Client: My target is a Streptomyces protein of peptidase inhibitor family I36, and my binder is an antibody Fv.

Target sequence: MHDVKRRVPLLVGAALLVGGASIPAQAVDTAPHTVRVAKGQGKEACSWGVVCLYENADRNNGANAPMLLTNQNIPRLGKYAFDNKAGSVCNHTTRPVRVYERAGYKGPSETVKPAGCKNVRASFDDKASSLRFTS

Starting Fv: VH: QVQLVESGGGVVQPGGSLRLSCAASGFTFSKVNMHWVRQVPGKGLEWVAIISDDGDMKYYADSVQGRFTISRDNSKKTLFLRMNSLRAEDTAVYYCAKADRSGTYIAYWGQGTLVTVSS VL: DIQMTQSPSTLSASVGDRVTITCRASQGIDSYLAWYQQKPGKAPKLLIYKASSLQSGVPSRFSGSGSGTEFTLTITSLQPEDFATYYCQQYYNKYTFGQGTKVEIK

Folding the sequences together gives this model.
Amino acid sequence: MHDVKRRVPLLVGAALLVGGASIPAQAVDTAPHTVRVAKGQGKEACSWGVVCLYENADRNNGANAPMLLTNQNIPRLGKYAFDNKAGSVCNHTTRPVRVYERAGYKGPSETVKPAGCKNVRASFDDKASSLRFTS
Amino acid sequence: QVQLVESGGGVVQPGGSLRLSCAASGFTFSKVNMHWVRQVPGKGLEWVAIISDDGDMKYYADSVQGRFTISRDNSKKTLFLRMNSLRAEDTAVYYCAKADRSGTYIAYWGQGTLVTVSS
Amino acid sequence: DIQMTQSPSTLSASVGDRVTITCRASQGIDSYLAWYQQKPGKAPKLLIYKASSLQSGVPSRFSGSGSGTEFTLTITSLQPEDFATYYCQQYYNKYTFGQGTKVEIK
């Protein structure tokens, strides 16, 4: 008469948005499916194999700030809490990337060619909502 | 008519240094990414390095990282490869190459210059 | 890194033959693939980009197909000037060449 009955507690799972947390940009790898949000600055924070969106112009030069790193198309930057945030972009891949004002690869866009970095133009600043690699 | 003319190849001892140059004409040099690619005589092609159109971004094959430096002078329309700590396996014909307008694939190649590393 | 494997390594064909060369990637590269022709003592020349797009000035007997991991270069009606070595190159992540396919004219 010593069957230990385990009661599994009913946890209200707080779906913590842990996937959007605080991985340092300096630790970014080039795994086949990389989409990360981190804090960092400069071109050194953007490893080869990814596109980096920096919150601030000039690759967040001067202080670590939010950035998104990806080797994937992102139809909705809002999924990563990075909608309407990009001030600059580095493309450390071999493929052109286009950044769009609206989700789903829609609206005005800017193209960043391989091995290129740029500040987004003033009319596009803080408006990026999607991106994809183009040919 | 795109023209790419490499120079500076030659014979060098292991551990030595060499600087290759590539003179470019027939296109707007300052608006295109540039590459170095090498080929061991009688063997296949190996990508070596890329430099962005403004010279700010540079990437290297693992086999040359830390020993080779790609650079460019846009006012003189010239691409460079500085090769330090040369090894026998660096013996190859070195090609200067121009990316297409989108910056993705290599569209045009120079004639190559031979580098021989021998003791 | 992405490995590119060509087959065959060497083939012999007669003028007028249809020739097919295969290139396989170790992982998916979508259509980020180029084909080059290299004649002895010469620099490589671009034939095909984006897997199937013919470079300007390249004869229409050359064509490319495929996506993902398997790609082909086809030469219809082989000509004497097509004696050369052919290389594929992926540009999906870094730049990697296949080992080459030598086409010998009988």
């Amino acid at each position: 008469m010593h069957d230990v009955k385990r009661r599994v507690p009913l946890l209200v799972g707080a779906a913590l948005l842990v996937g959007g947390a605080s991985i340092p940009a300096q630790a970014v790898d080039t795994a086949p499916h990389t989409v990360r949000v981190a804090k960092g600055q400069g071109k050194e924070a953007c490893s080869w194999g990814v596109v980096c969106l920096y919150e601030n112009a000039d690759r967040n030069n001067g202080a670590n700030a939010p950035m998104l790193l990806t080797n994937q198309n992102i139809p909705r930057l809002g999924k990563y809490a990075f909608d309407n945030k990009a001030g600059s972009v580095c493309n450390h891949t071999t493929r052109p990337v286009r950044v769009y004002e609206r989700a789903g690869y829609k609206g005005p866009s800017e193209t960043v060619k391989p091995a290129g970095c740029k500040n987004v133009r003033a009319s596009f600043d803080d408006k990026a909502s999607s991106l994809r690699f183009t040919s | 008519q795109v023209q790419l003319v490499e120079s500076g190849g030659g014979v060098v001892q292991p551990g030595g240094s060499l600087r290759l140059s590539c003179a470019a004409s027939g296109f707007t040099f300052s608006k295109v990414n540039m590459h170095w690619v090498r080929q061991v005589p009688g063997k296949g092609l190996e990508w070596v390095a890329i430099i962005s159109d403004d010279g700010d971004m540079k990437y290297y094959a693992d086999s040359v990282q830390g020993r080779f430096t790609i650079s460019r002078d846009n006012s003189k329309k010239t691409l460079f490869l500085r090769m330090n700590s040369l090894r026998a396996e660096d013996t190859a014909v070195y090609y200067c190459a121009k990316a297409d307008r989108s910056g993705t694939y290599i569209a045009y190649w120079g004639q190559g210059t031979l580098v021989t590393v021998s003791s | 890194d992405i490995q590119m494997t060509q087959s065959p390594s060497t083939l012999s064909a007669s003028v007028g033959d249809r020739v097919t060369i295969t290139c396989r990637a170790s992982q998916g590269i979508d259509s980020y693939l180029a084909w080059y022709q290299q004649k002895p003592g010469k620099a490589p020349k671009l034939l095909i980009y984006k897997a199937s797009s013919l470079q300007s000035g390249v004869p229409s007997r050359f064509s490319g197909s495929g996506s993902g991991t398997e790609f082909t270069l086809t030469i219809t009606s082989l000509q004497p000037e097509d004696f050369a070595t052919y290389y594929c190159q992926q540009y999906y992540n870094k730049y990697t060449f296949g080992q080459g396919t030598k086409v010998e004219i009988k």

Where is the site?

Consultant: It is mostly loops and strands, around W48, H92 to P96, K113 to C117 and the C-terminal end, with K43 and R59 adding positive charge. Target residues have no prefix, while H: and L: mark the binder's heavy and light chains, each numbered sequentially rather than by an antibody scheme. All structures are computed, and each edit's effect is deduced from the predicted interface, not measured.

Client: With the starting Fv as the baseline, what does H:S52->T do?

Consultant: It is computed to be strongly unfavorable. H:S52 rests against A115, and with threonine there is no reliable pose. Perhaps the spot is too tight for an added methyl group.

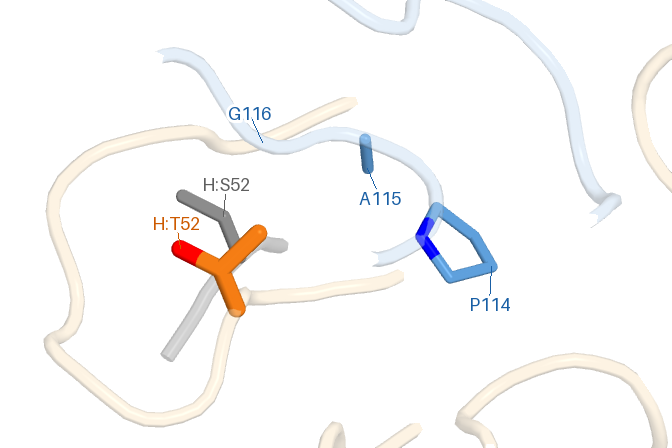
H:S52->T beside P114, A115 and G116, with the old side chain gray, the new one orange and target residues blue. Each close-up shows one of several predicted models, with close polar atoms joined by dashes; the text counts only contacts that most of the models share.

Client: What about H:N33->D?

Consultant: This candidate is computed to be highly unfavorable. H:N33 hydrogen-bonds to the P114 backbone, whereas the aspartate version cannot be placed with confidence. Aspartate lacks the amide's hydrogen-bond donor, which may be the cause.

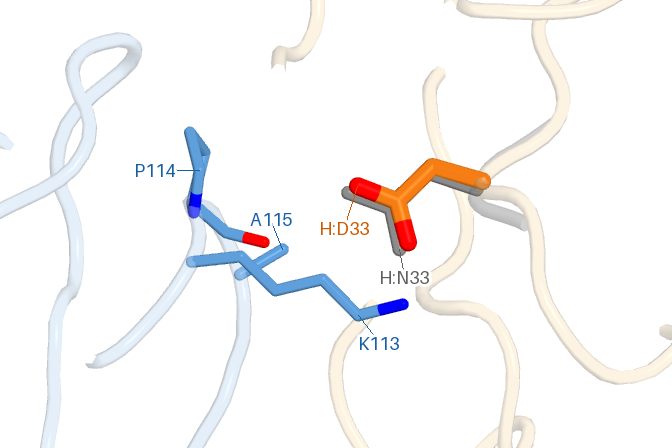
H:N33->D laid onto the baseline pose, near K113, P114 and A115.

Client: And H:Y59->E?

Consultant: It is computed to be unfavorable. The tyrosine lies against W48, H92 and A115 and hydrogen-bonds to H92. Glutamate keeps only W48, the pose shifts, and H:M57 loses touch with K43. A charged group probably suits this aromatic patch poorly.

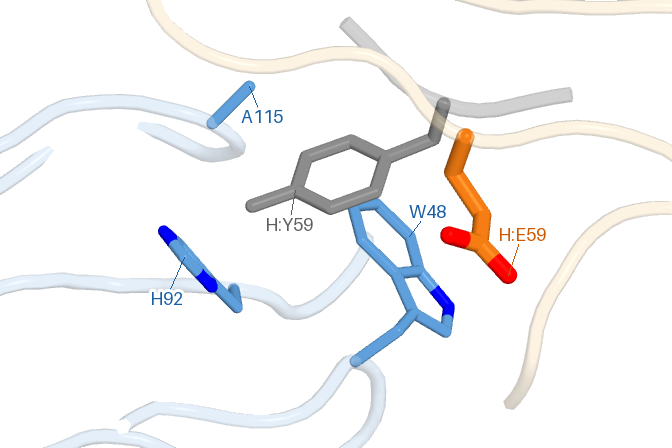
H:Y59->E with target W48, H92 and A115.

Client: How does L:Y32->R + L:Y95->E fare?

Consultant: The pair is computed to be strongly unfavorable. In the baseline, L:Y32 leans on R95 and hydrogen-bonds to the T134 backbone, while L:Y95 covers T94. No dependable pose remains. Arginine beside R95 could be repelled, but neither edit can be blamed separately.

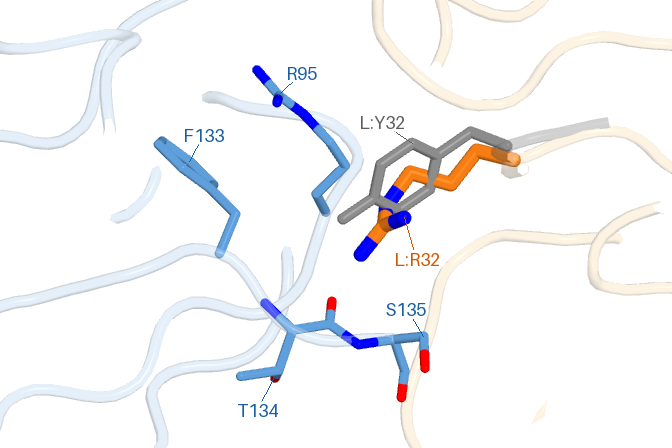
L:Y32->R laid onto the baseline pose, near R95, T134 and S135.

Client: What happens with H:T104->L?

Consultant: Leucine is computed to be very unfavorable. This CDR-H3 threonine nestles among R95, P96 and P114, and the candidate has no trustworthy placement. The larger side chain may not fit.

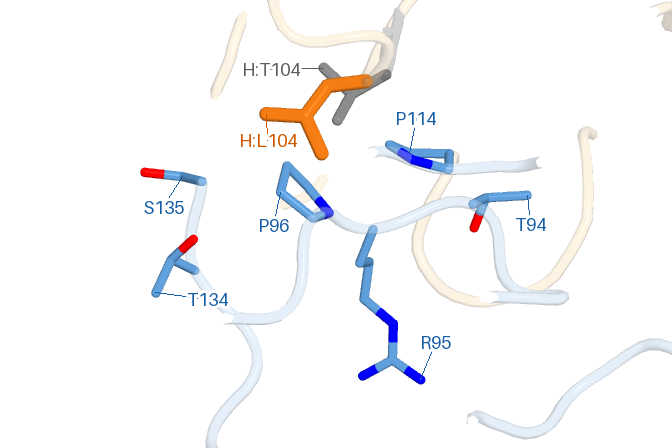
H:T104->L laid onto the baseline pose, among T94, R95, P96 and P114.

Client: And H:T104->S?

Consultant: Serine is computed to be favorable, and it enters the baseline. It gives up threonine's packing against R95 and P114, keeps P96, and gains a hydrogen bond to the T94 backbone. Shedding the methyl plausibly lets the hydroxyl reach that backbone.

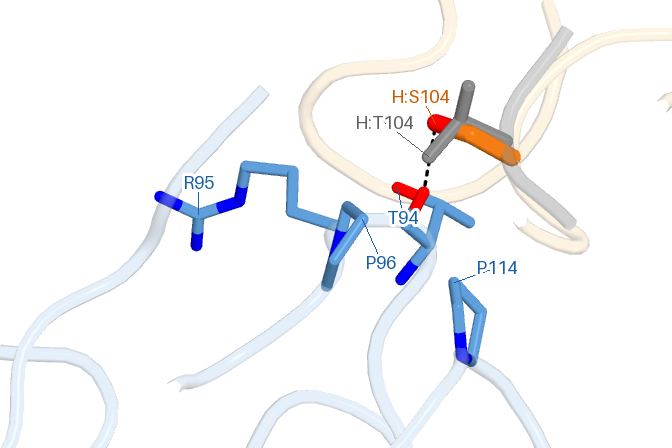
H:T104->S with T94, R95, P96 and P114.

Client: What comes of H:S104->T + L:K94->H?

Consultant: Together they are computed to be strongly unfavorable. The pose shifts, and threonine resumes its earlier packing without the T94 hydrogen bond. L:H94 sits against W48, as the lysine does. Undoing the serine probably contributes, but these contacts don't explain so large a drop.

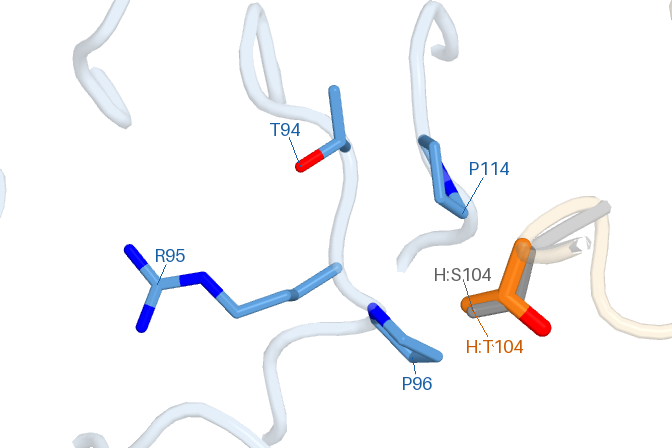
H:S104->T near T94, R95, P96 and P114, with the baseline binder laid onto the new pose.

Client: How about H:S104->D?

Consultant: That is computed to be unfavorable. Aspartate keeps P96 but hydrogen-bonds to S135 instead of the T94 backbone. In the shifted pose, H:D53 gains packing against K113 and the L:N93 backbone bonds to T94, yet these additions apparently don't compensate. Serine stays.

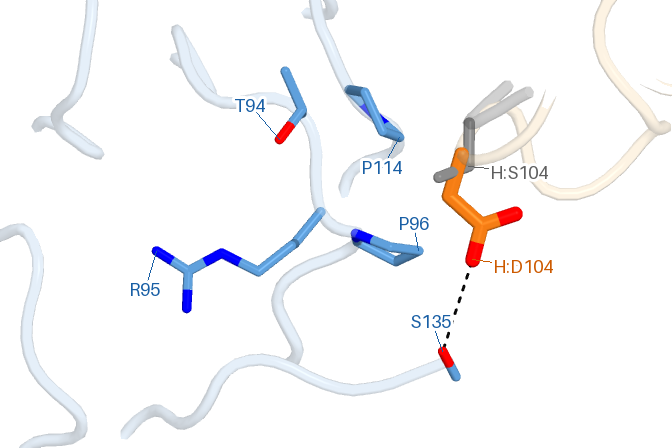
H:S104->D with T94, P96 and S135.

Client: What does L:Y92->N + L:N93->I do?

Consultant: It is computed to be highly unfavorable. L:Y92 hydrogen-bonds through its backbone to T94 and R95 and also lies against R95, while L:N93 only grazes W48, G49 and T94. The candidate has no reliable pose. Losing the ring is a plausible cause, though isoleucine may matter too.

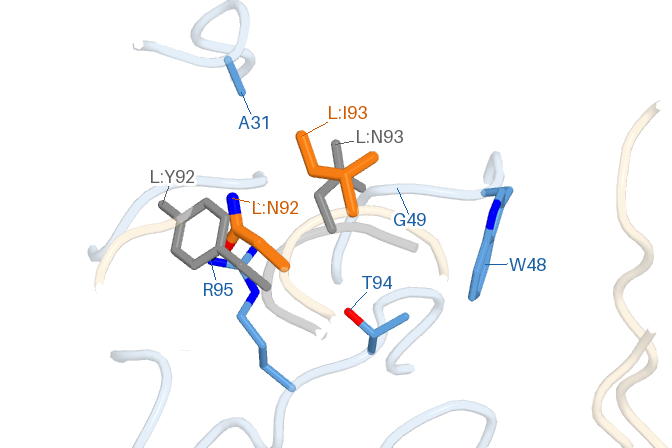
L:Y92->N + L:N93->I with W48, G49, T94 and R95.

Client: And H:N33->F + L:Y92->N?

Consultant: This pair is also computed to be highly unfavorable. It removes both the amide that bonds to the P114 backbone and the ring beside R95, and no convincing pose emerges. Either loss, or phenylalanine's bulk, could be responsible.

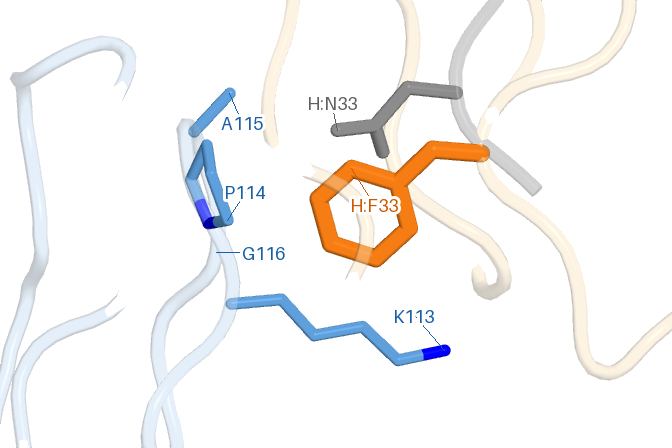
H:N33->F with K113, P114 and A115.

Client: What about L:Y32->E?

Consultant: Glutamate is computed to be strongly unfavorable. It still touches R95, but tyrosine's hydrogen bond to the T134 backbone disappears, and H:S104 loses its packing against P96. No salt bridge to R95 appears, so an opposite charge seems a poor substitute for the ring and its hydroxyl.

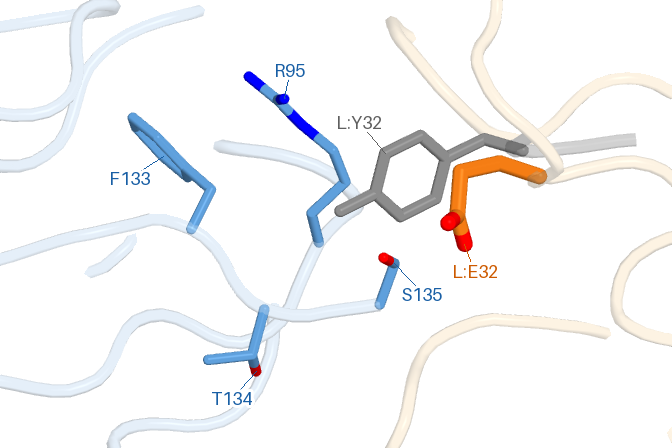
L:Y32->E with R95, T134 and S135.

Client: How does H:D56->A + H:Y59->I turn out?

Consultant: The combination is computed to be very unfavorable. H:D56 forms salt bridges with K43 and R59, and its backbone hydrogen-bonds to K43, whereas alanine merely brushes K43. Isoleucine keeps W48 but loses tyrosine's packing and hydrogen bond with H92. Both losses may count.

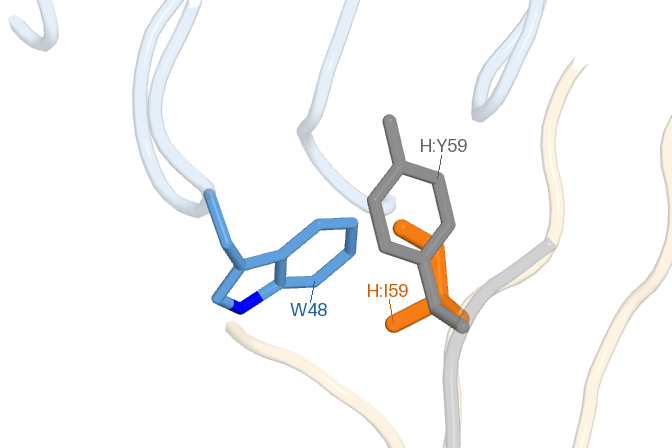
H:Y59->I beside W48, with the baseline binder laid onto the new pose.

Client: And L:Y92->F?

Consultant: It is computed to be about neutral, so the baseline keeps tyrosine. Although the pose shifts, phenylalanine preserves the backbone hydrogen bonds to T94 and R95 and the packing against R95. The hydroxyl looks dispensable here.

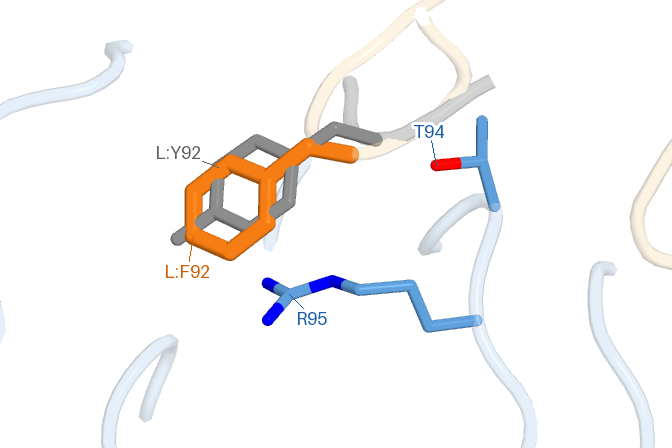
L:Y92->F with T94 and R95.

Client: What happens with H:M57->N + H:Y59->L?

Consultant: This candidate is computed to be strongly favorable and becomes the baseline. Methionine offers only packing, against H92, A115 and C117. Asparagine lies against K43 and A115 and hydrogen-bonds to both H92 and the A115 backbone. Leucine drops tyrosine's hydrogen bond to H92 but still covers W48 and H92. As the pose shifts, framework residue H:W47 meets W48 and H:I50 meets A115.

Asparagine may take over the polar role while the smaller leucine lets the surfaces settle closer, but the credit belongs to the pair.

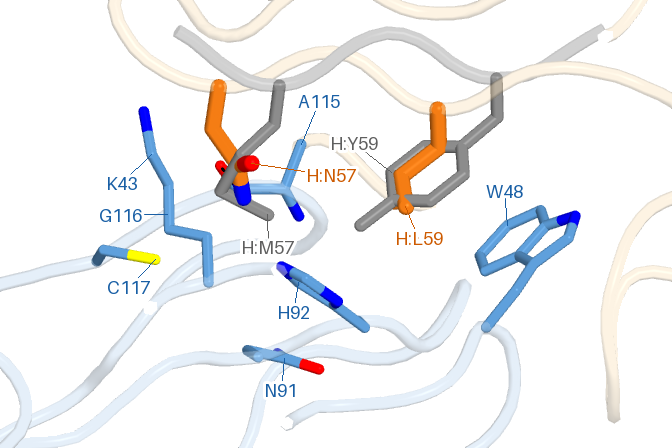
H:M57->N + H:Y59->L with target K43, W48, H92, A115 and C117.

Client: What about H:V32->Y + L:K94->H?

Consultant: These are computed to be favorable, and both carry forward. H:V32 hardly reaches K113, and its replacement has no consistent target contact. L:H94 retains lysine's packing against W48 and adds a hydrogen bond to that residue's backbone. The bond may help, but the same histidine appears without it in an earlier unfavorable pair, and an indirect effect of H:Y32 remains possible.

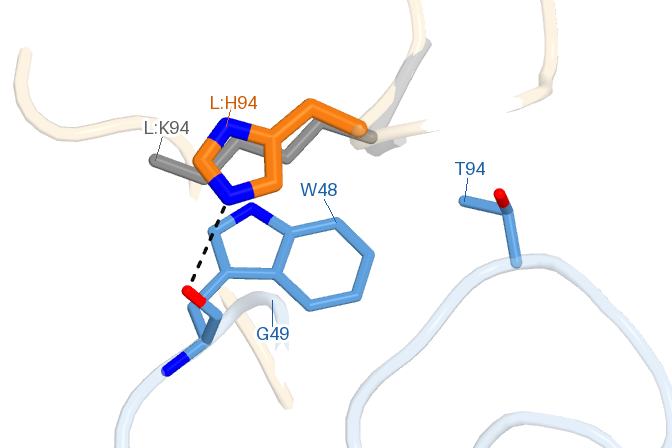
L:K94->H near W48, G49 and T94, with the previous binder laid onto the new pose.

Client: How does H:S104->R + L:Y91->I fare?

Consultant: It is computed to be strongly unfavorable. In this baseline, H:S104 only skims T94, R95, P96 and P114, and the L:Y91 backbone hydrogen-bonds to T94. The candidate cannot be confidently placed. Arginine may be crowded or repelled near R95, and isoleucine may disturb the light-chain loop.

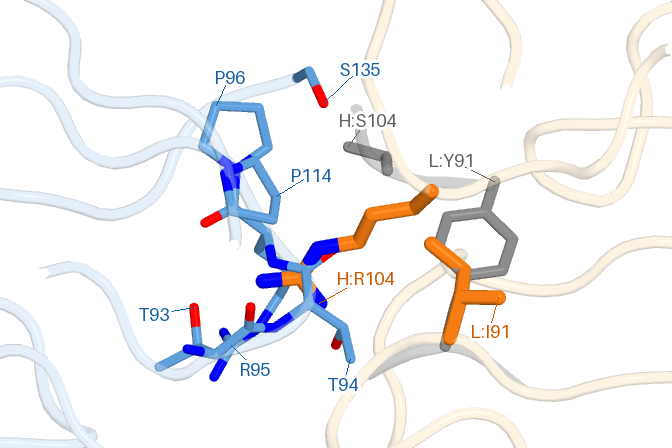
H:S104->R + L:Y91->I laid onto the baseline pose, near T94, R95, P96 and P114.

Client: And L:K50->P + L:Y95->N?

Consultant: The two are computed to be very unfavorable. L:K50 rests on S135, while proline makes no lasting contact. L:Y95 lies against W48 and T94, while asparagine scarcely reaches T94. L:H94 gains hydrogen bonds to W48 and T94, apparently too little to offset the lost packing or any loop strain from proline.

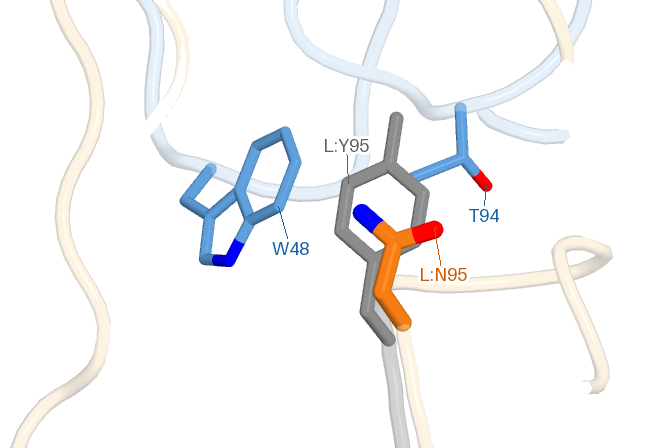
L:Y95->N with W48 and T94.

Client: Which design comes out best overall?

Consultant: The one carrying H:V32->Y + H:M57->N + H:Y59->L + H:T104->S + L:K94->H. It is computed to be far more favorable than the start, and its interface is predicted with confidence.

Final Fv: VH: QVQLVESGGGVVQPGGSLRLSCAASGFTFSKYNMHWVRQVPGKGLEWVAIISDDGDNKLYADSVQGRFTISRDNSKKTLFLRMNSLRAEDTAVYYCAKADRSGSYIAYWGQGTLVTVSS VL: DIQMTQSPSTLSASVGDRVTITCRASQGIDSYLAWYQQKPGKAPKLLIYKASSLQSGVPSRFSGSGSGTEFTLTITSLQPEDFATYYCQQYYNHYTFGQGTKVEIK

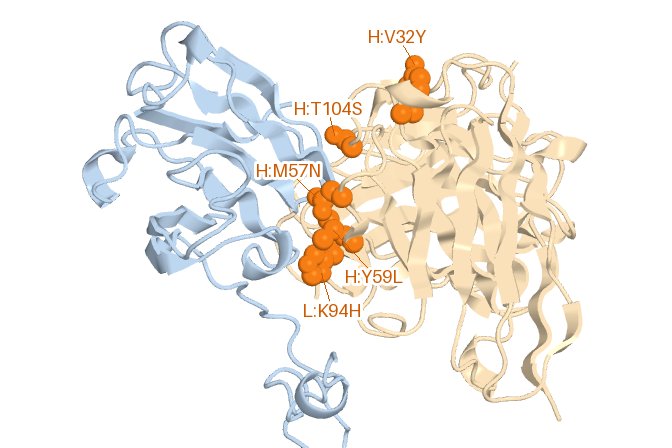
The whole final complex, with the target pale blue, the binder pale orange and side chains that differ from the start as orange spheres.

Client: So what does this target want from a binder?

Consultant: On the heavy chain, the predictions favor compact polar residues that reach the target's backbone: H:N33 at P114, and H:N57 at A115, where it also bonds to H92. They favor pairing H:N57 with hydrophobic H:L59 over W48 and H92, supported by H:W47 and H:I50. Acidic H:D53 and H:D56 face K113 and R59. Small serines are preferred at H:S52 and H:S104, even though the latter's hydrogen bond does not persist in the final design.

On the light chain, they favor aromatic rings around T94 and R95: L:Y32, L:Y95, and either L:Y92 or L:F92. The L:Y91 and L:Y92 backbones supply hydrogen bonds there, while L:H94 engages W48 and L:K50 touches S135.

They argue against enlarging either serine, or replacing H:N33, H:Y59 or L:Y32 with an acid, despite the site's many basic residues. Removing the CDR-L3 rings or the H:D56 charge also looks risky, though that evidence comes only from paired edits.